The target is N-(5'-phosphoribosyl)anthranilate isomerase from Selenomonadaceae.

Target sequence: MLVKICGIKTNEAADAVVEGNGDFLGMIFVKGRKRYLDPGLAEGISSKHKSIKKVGVFLDEDLERVNTIADFTCIDYVQLHGHESAEYASKIGLPVIKAFRWHDDFDVEAINKYPCEIVLIESFNKKTNGGTGEVFNWHEAAKEIKMIKKPVLIAGGITEDNIFELKELFPDDNIGVDVSSSLEINNCKSPEKIRSFLKKSKGI

Starting nanobody, numbered sequentially like the target: QVQLQESGGGLVQPGGSLRLSCAASGSVSLILFEGWYRQPPGKQREWVATIAKPGVLIYADSVKGRFAISRDNAKNTVYLQMNDLKPEDTAVYYCNARTETSRSWGQGTQVTVSS

Predicted complex (target, then binder):
């Protein structure tokens, strides 16, 4: 199972991801988010953690700025978390993770055509018009997710307690998880929680 | 090899301005990124601003709107214009240049913002 740990802001948290054999380390470049990381600090984390795939997260950012930050910070993947077009994504100089929100009219054919290496699926709350971090109904989504012809990361509300339910639903699929808030204490990533989660998720 | 020399530091009152300069010499054609870092008293070095080709500018949140980075290609010199200076801007400011394979630092220049 692929495991992405997102919202990394410190070397200590990054150390925990590497020690636990996490697959991806996520750093957020979306201004206004509480987990936002200055590009200079991200570059410092990258230089000390060369063995892990690093993901930079962006939301409807200027293309030239994305490519410049990606080069400066030495990340390995660009995650596009907004409404970025296929044409926009095709001009990114690195492999792309594209986030899509689960909803009733989910378009698998369009997702399969999108120029990205990895698909990320998260919940969408129509009342708030945004992602909530809540667990969406995996059982309802499973049929459509299985038709996606790319590696898939499931995001929103993933914990040590519910990850086995997810794995049982997708036993033979190349399904992974993207985890952030459940690994925090007082809005800070806990290295201990990261190690515990990775020991459990990578041990299965 | 890239060598860097900072200048322009000093003592300034809150609300004042300073302009830092960083002259580069050596293998300057290999430079991909140039920028400024600072080390406040008793704290770790922190990133301030970066300039990349062609003129893409990136700033730390704490200085955005007050500081401006620029480059004079004819002089191989990068500038940091610092406006509306605050006591928390007090630090040793370091110039940095990065190539594909190496990173170079200047010796630092002191900026002190005090009434």
């Amino acid at each position: 199972m692929l495991v992405k740990i997102c919202g990394i802001k410190t070397n200590e948290a990054a150390d925990a991801v590497v020690e636990g054999n996490g697959d991806f380390l996520g750093m957020i470049f979306v201004k206004g988010r509480k987990r936002y990381l200055d590009p200079g600090l991200a570059e410092g984390i990258s230089s000390k953690h060369k063995s892990i795939k690093k993901v930079g997260v962006f939301l409807d950012e200027d293309l030239e700025r994305v490519n410049t930050i990606a080069d400066f910070t030495c990340i390995d993947y660009v995650q596009l978390h907004g409404h970025e077009s296929a044409e926009y994504a095709s001009k990114i100089g690195l492999p792309v993770i594209k986030a899509f929100r689960w909803h009733d009219d989910f378009d698998v054919e369009a997702i399969n055509k999108y120029p990205c290496e990895i698909v990320l699926i998260e919940s969408f709350n129509k009342k708030t018009n945004g992602g909530t971090g809540e667990v969406f109904n995996w059982h309802e989504a499973a049929k459509e997710i299985k038709m996606i012809k790319k590696p898939v990361l499931i995001a929103g509300g993933i914990t040590e307690d519910n990850i086995f339910e997810l794995k049982e639903l997708f036993p033979d699929d190349n399904i992974g998880v993207d985890v952030s808030s459940s690994l925090e204490i007082n809005n800070c990533k806990s290295p201990e929680k990261i190690r515990s989660f990775l020991k459990k998720s990578k041990g299965i | 090899q890239v060598q860097l020399q900072e200048s322009g530091g000093g003592l300034v009152q809150p609300g004042g301005s300073l302009r830092l300069s960083c002259a580069a010499s050596g293998s300057v054609s290999l430079i991909l990124f140039e920028g400024w870092y600072r080390q406040p008293p008793g704290k770790q070095r922190e990133w301030v601003a970066t300039i990349a080709k062609p003129g893409v500018l990136i700033y730390a949140d704490s200085v955005k709107g007050r500081f401006a980075i620029s480059r004079d290609n004819a002089k191989n010199t990068v500038y940091l214009q610092m406006n509306d200076l605050k006591p928390e801007d007090t630090a040793v400011y370091y110039c940095n240049a990065r190539t594909e394979t190496s990173r170079s630092w200047g010796q630092g220049t002191q900026v002190t913002v005090s009434s």

All structures and binding effects here are computed, and only experiments could confirm them.

## Variant 1

What do F33V in CDR1 and P54N in CDR2 do to the starting nanobody, our first template?

Result: Computed binding goes down. The template's F33 rests against target D71 and F72, while P54 only grazes target E64. The variant has no reliable placement. Valine may be too small to replace the ring, but the two mutations cannot be separated here.

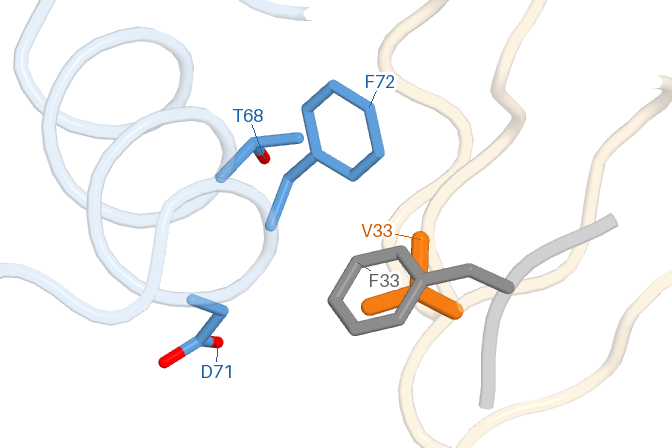
F33V near target T68, D71 and F72, with the old side chain gray, the new one orange and target residues blue. Dashes in these pictures mark polar contacts in a single prediction; the text goes by what most predictions agree on, which may be fewer bonds.

## Variant 2

How does the template respond to V56Y and I58Y, both in CDR2?

Result: A much weaker binder is expected. V56 lies against target E64 and T68, and I58 against target P39. With tyrosines, the binding mode becomes uncertain, perhaps because the rings crowd a surface suited to smaller aliphatic groups.

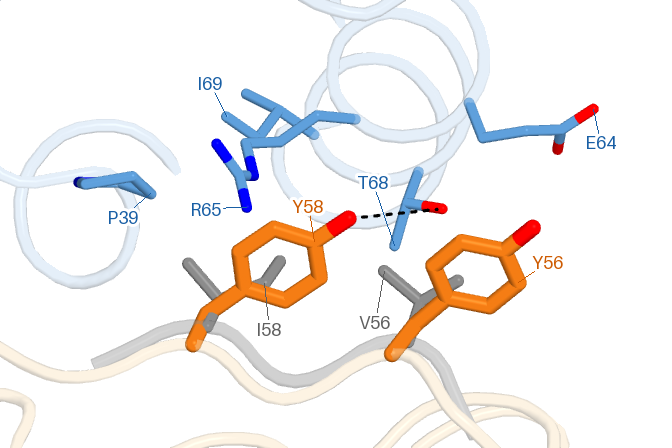
V56Y and I58Y with target P39, E64, R65, T68 and I69.

## Variant 3

What is the effect of T50I in CDR2?

Result: This mutation is expected to hurt. T50 touches the ring of target F72, and the isoleucine variant cannot be placed with confidence. Although a hydrophobic group might seem a good partner for phenylalanine, the extra bulk or lost hydroxyl may matter more.

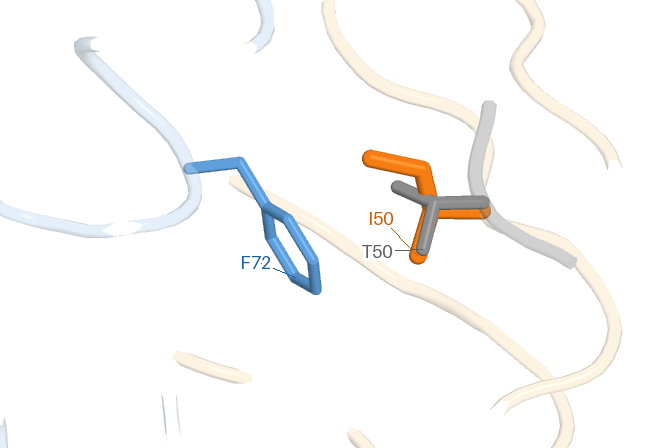
T50I beside target F72.

## Variant 4

What happens with I58M in CDR2 and R98N in CDR3?

Result: Computed binding falls sharply, and no dependable complex emerges. In the template, R98 forms a salt bridge with target E43, hydrogen-bonds to the backbone of target D71 and F72, and leans on F72. Asparagine lacks both the charge and the reach, a likely cause, though replacing I58 beside target P39 may contribute.

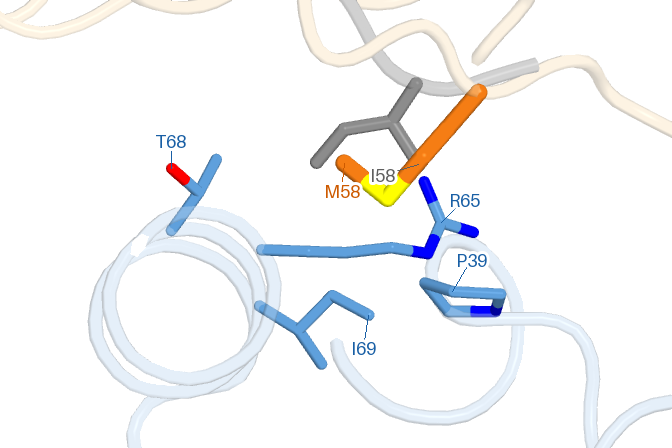
I58M near target P39, R65, T68 and I69.

## Variant 5

How do V56L in CDR2 and R98L in CDR3 fare together?

Result: The pair is expected to hurt badly, and the nanobody's position is unresolved. Leucine at 98 can supply neither arginine's salt bridge to target E43 nor its side-chain hydrogen bonds. That loss could mask whatever V56L does beside target E64 and T68.

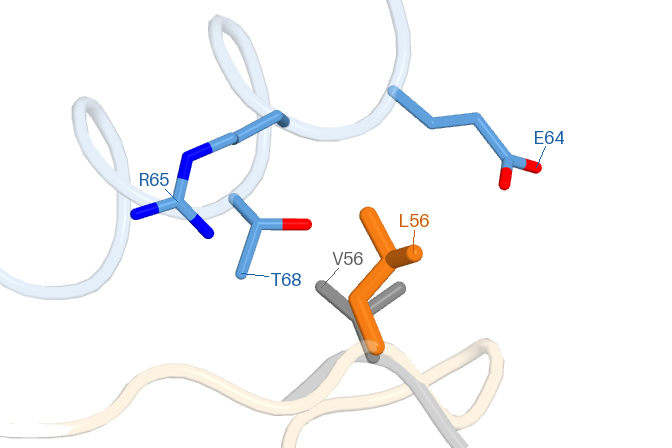
V56L near target E64, R65 and T68.

## Variant 6

What follows from F33N in CDR1 with T50V in CDR2?

Result: The variant is expected to be a weaker binder, with no trustworthy placement. Both original residues touch target F72. Asparagine removes an aromatic surface, while valine keeps threonine's shape but drops its hydroxyl, and either could be responsible.

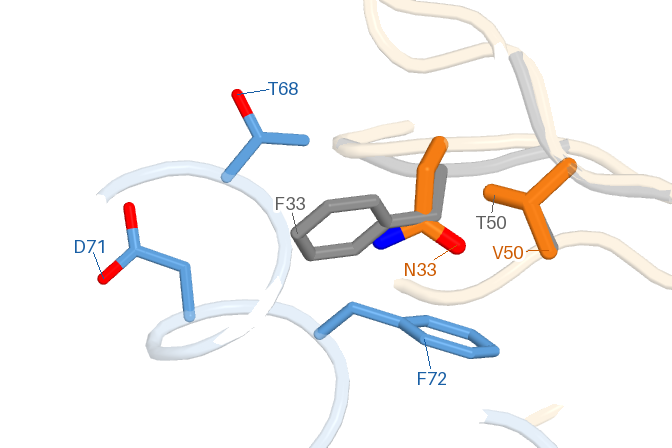
F33N and T50V, overlaid on the template's pose, with target T68, D71 and F72.

## Variant 7

Where do I58K in CDR2 and R103H in CDR3 take computed binding?

Result: It goes far down, and the docking is uncertain. R103, like R98, forms a salt bridge with target E43, which the shorter, mostly neutral histidine is unlikely to maintain. Lysine also puts a charge where I58 made nonpolar contact with target P39.

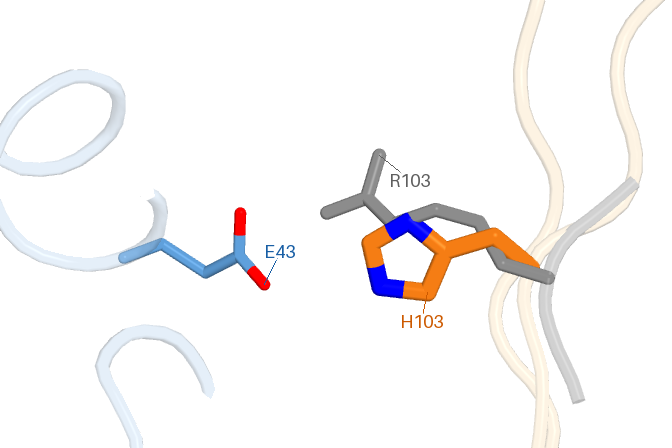
R103H, overlaid on the template's pose, with target E43.

## Variant 8

What if I58K in CDR2 comes with F33D in CDR1?

Result: Computed binding drops, without a clear binding mode. Both mutations replace hydrophobic contacts with charges. Aspartate at 33 could be repelled by target D71, and it offers target F72 little surface to lie against.

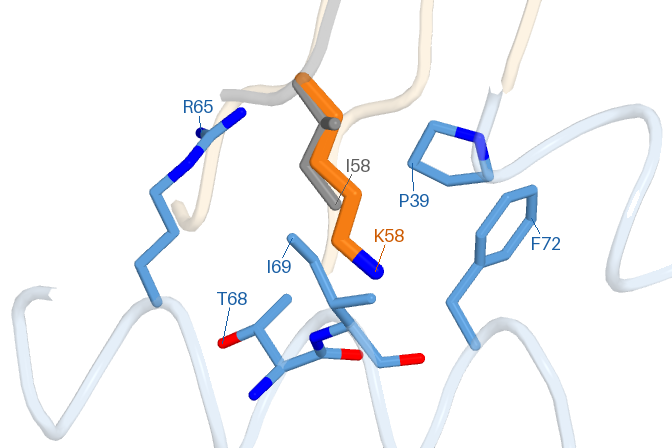
I58K, overlaid on the template's pose, with target P39, R65, T68, I69 and F72.

## Variant 9

What comes of S29G in CDR1 and I58L in CDR2?

Result: Computed binding goes up greatly. Position 29 has no lasting target contact before or after. Position 58 trades target P39 for I69 and F72, suggesting that leucine, which branches farther from the backbone, fits this hydrophobic patch better. Both mutations enter the template.

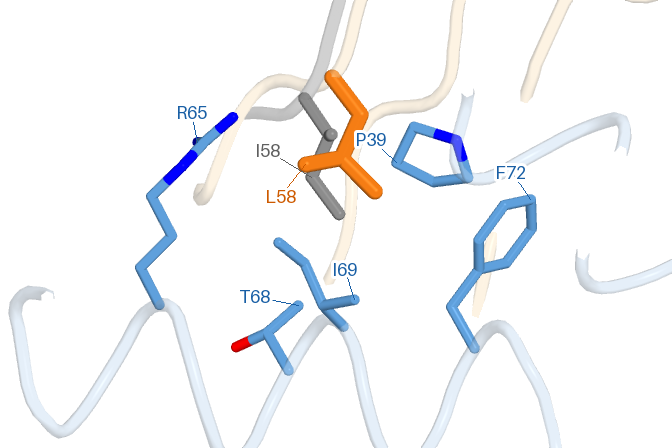
I58L among target P39, R65, T68, I69 and F72.

## Variant 10

How do L32N in CDR1 and K53R in CDR2 affect the template?

Result: Together they are expected to help, and both are carried forward. Neither position touches the target consistently in either design, so the contacts do not explain the gain or show which mutation provides it.

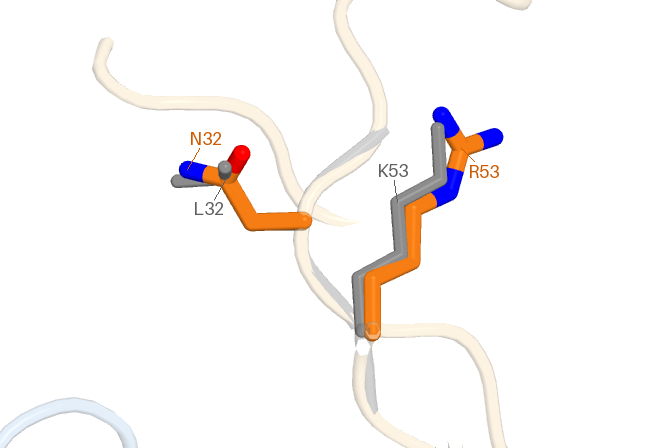
L32N and K53R, with no target residue near enough to draw.

## Variant 11

What does L58I, a return to the original CDR2 residue, do by itself?

Result: A weaker binder is expected. Isoleucine gives up target I69 and F72 and returns to P39. This isolates position 58 and supports a role for leucine in the gain of variant 9. Since the two residues are isomers, shape is the likely reason. The template keeps L58.

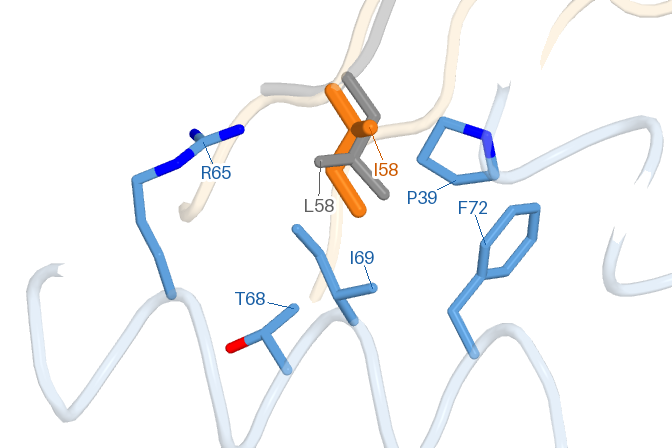
L58I among target P39, R65, T68, I69 and F72.

## Variant 12

What is the effect of R98V alone in CDR3?

Result: Computed binding plunges, and the nanobody has no convincing placement. Short, nonpolar valine cannot reproduce arginine's links to target E43 and the backbone of D71 and F72. Losing R98 is therefore damaging by itself, which could account for variants 4 and 5.

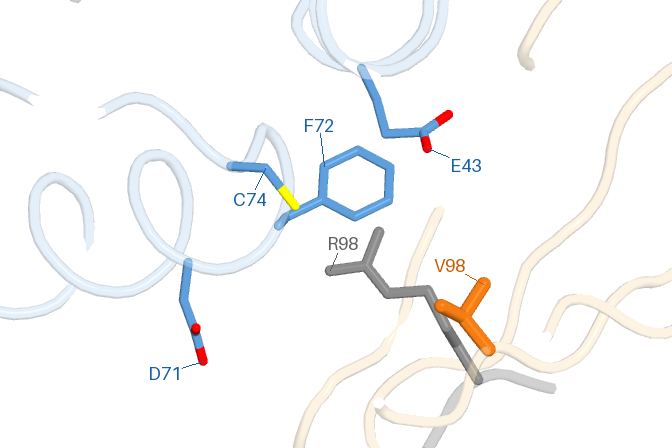
R98V with target E43, D71, F72 and C74.

## Variant 13

How does the template respond to F33P in CDR1?

Result: This is expected to hurt severely, leaving the complex poorly defined. Proline removes the aromatic ring that lay against target D71 and F72. It also restricts the backbone, so an altered loop shape may add to the loss.

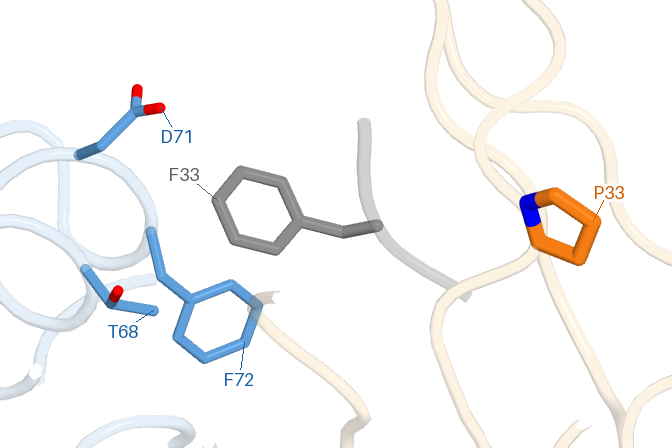
F33P, overlaid on the template's pose, with target T68, D71 and F72.

## Variant 14

What happens when P54N in CDR2 is made alone?

Result: The variant is expected to be a stronger binder and becomes the template. Where proline only brushed target E64, asparagine settles against it and hydrogen-bonds to target T68. Its amide appears to suit this polar part of the helix. In hindsight, F33V is the likelier problem in variant 1, although that template was different.

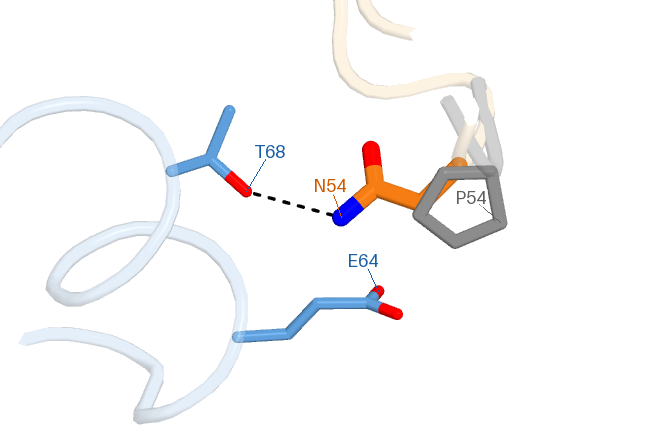
P54N beside target E64 and T68.

## Variant 15

What do L58D in CDR2 and R98F in CDR3 do together?

Result: Computed binding goes down steeply. The nanobody adopts a different pose, in which D58 forms a salt bridge with target K91 and F98 meets target P115 and C116. These contacts apparently cannot compensate for losing leucine's fit against target I69 and F72 and arginine's polar network.

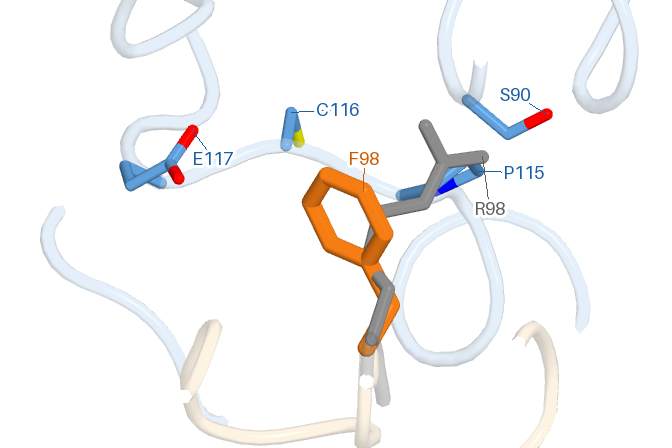
R98F near target S90, P115, C116 and E117, with the template overlaid on the variant's pose.

## Variant 16

What is the effect of L57V in CDR2?

Result: Computed binding is essentially unchanged, and the template keeps L57. Both residues hydrogen-bond to target R65 through their backbone, which probably explains why the side chain matters little. Elsewhere, binder D61 stops resting against target D38, at no evident cost.

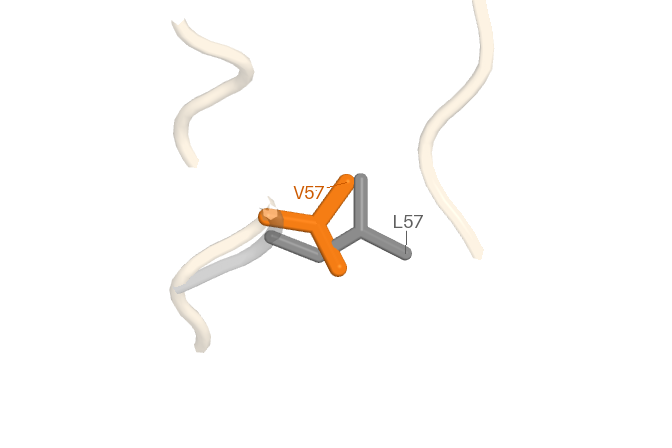
L57V, with no target residue near enough to draw.

## Variant 17

How do G29S in CDR1 and V56I in CDR2 fare?

Result: Computed binding holds about steady, so neither mutation is kept. Position 29 still has no stable target contact. I56 retains target E64 and T68 and also reaches R65, but the added contact brings the pair no clear benefit.

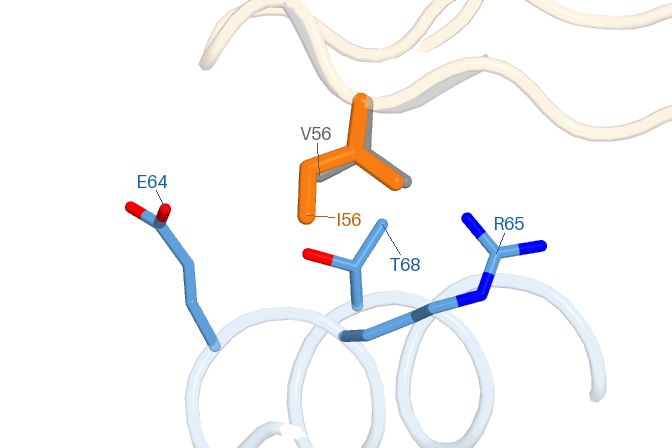
V56I against target E64, R65 and T68.

## Variant 18

What follows from F33I in CDR1?

Result: A far weaker binder is expected, even though isoleucine still touches target D71 and F72. Binder Y37 gains a hydrogen bond to target E43, while binder D61 loses both its backbone hydrogen bond and its close fit to target D38. The flat ring may seat the whole nanobody in a way that a branched side chain cannot.

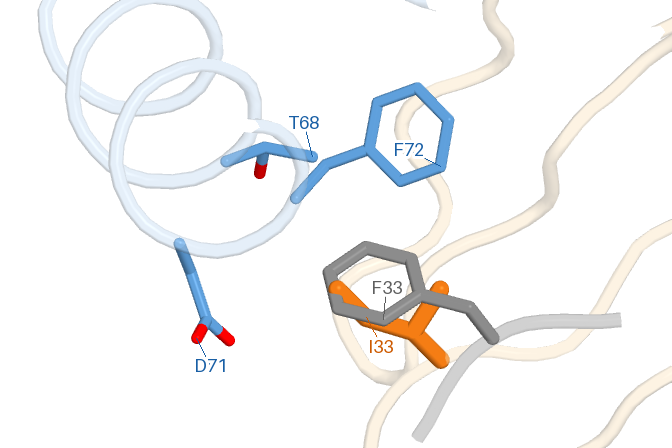
F33I near target T68, D71 and F72.

## What the target wants

The best design overall is variant 14, carrying S29G, L32N, K53R, P54N and I58L. It has a confidently modelled interface and is expected to be a much stronger binder than the starting nanobody.

Final sequence: QVQLQESGGGLVQPGGSLRLSCAASGSVGLINFEGWYRQPPGKQREWVATIARNGVLLYADSVKGRFAISRDNAKNTVYLQMNDLKPEDTAVYYCNARTETSRSWGQGTQVTVSS

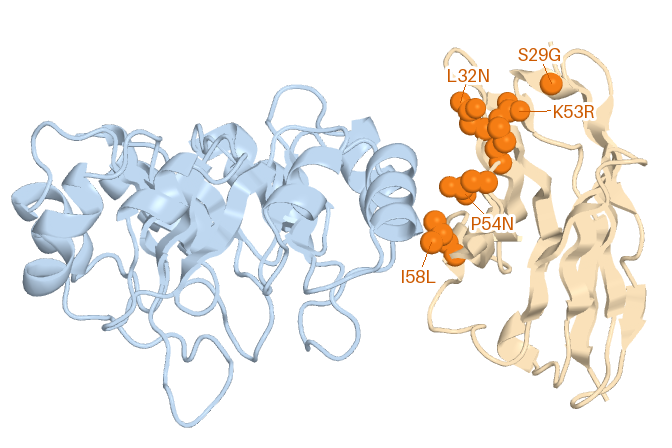
The final complex, with the target pale blue, the binder pale orange and side chains that differ from the start as orange spheres.

The predictions favor a binder that surrounds target F72, using F33, T50, L58, R98 and framework W47. Position 33 does best with its aromatic ring, 50 with small, polar threonine, and 58 with leucine, which also reaches target I69.

Charge appears important at target E43, which pairs with binder R98 and R103. The evidence is firmest for R98, since R103 is changed only alongside another mutation. Along the helix bearing target E64, R65 and T68, the predictions favor a hydrogen-bonding asparagine at binder position 54 and a compact aliphatic residue at 56, while 57 contributes through its backbone. Framework W47 and D61 also meet target D38, and D61 forms a salt bridge with target K31, but neither binder residue is tested by mutation.

The predictions argue against replacing F33 or R98, putting isoleucine at 50 or 58 and, less certainly, introducing tyrosines at 56 and 58 or a charge at 58. Above all, they favor side chains whose shape fits around target F72, since merely touching it is not enough.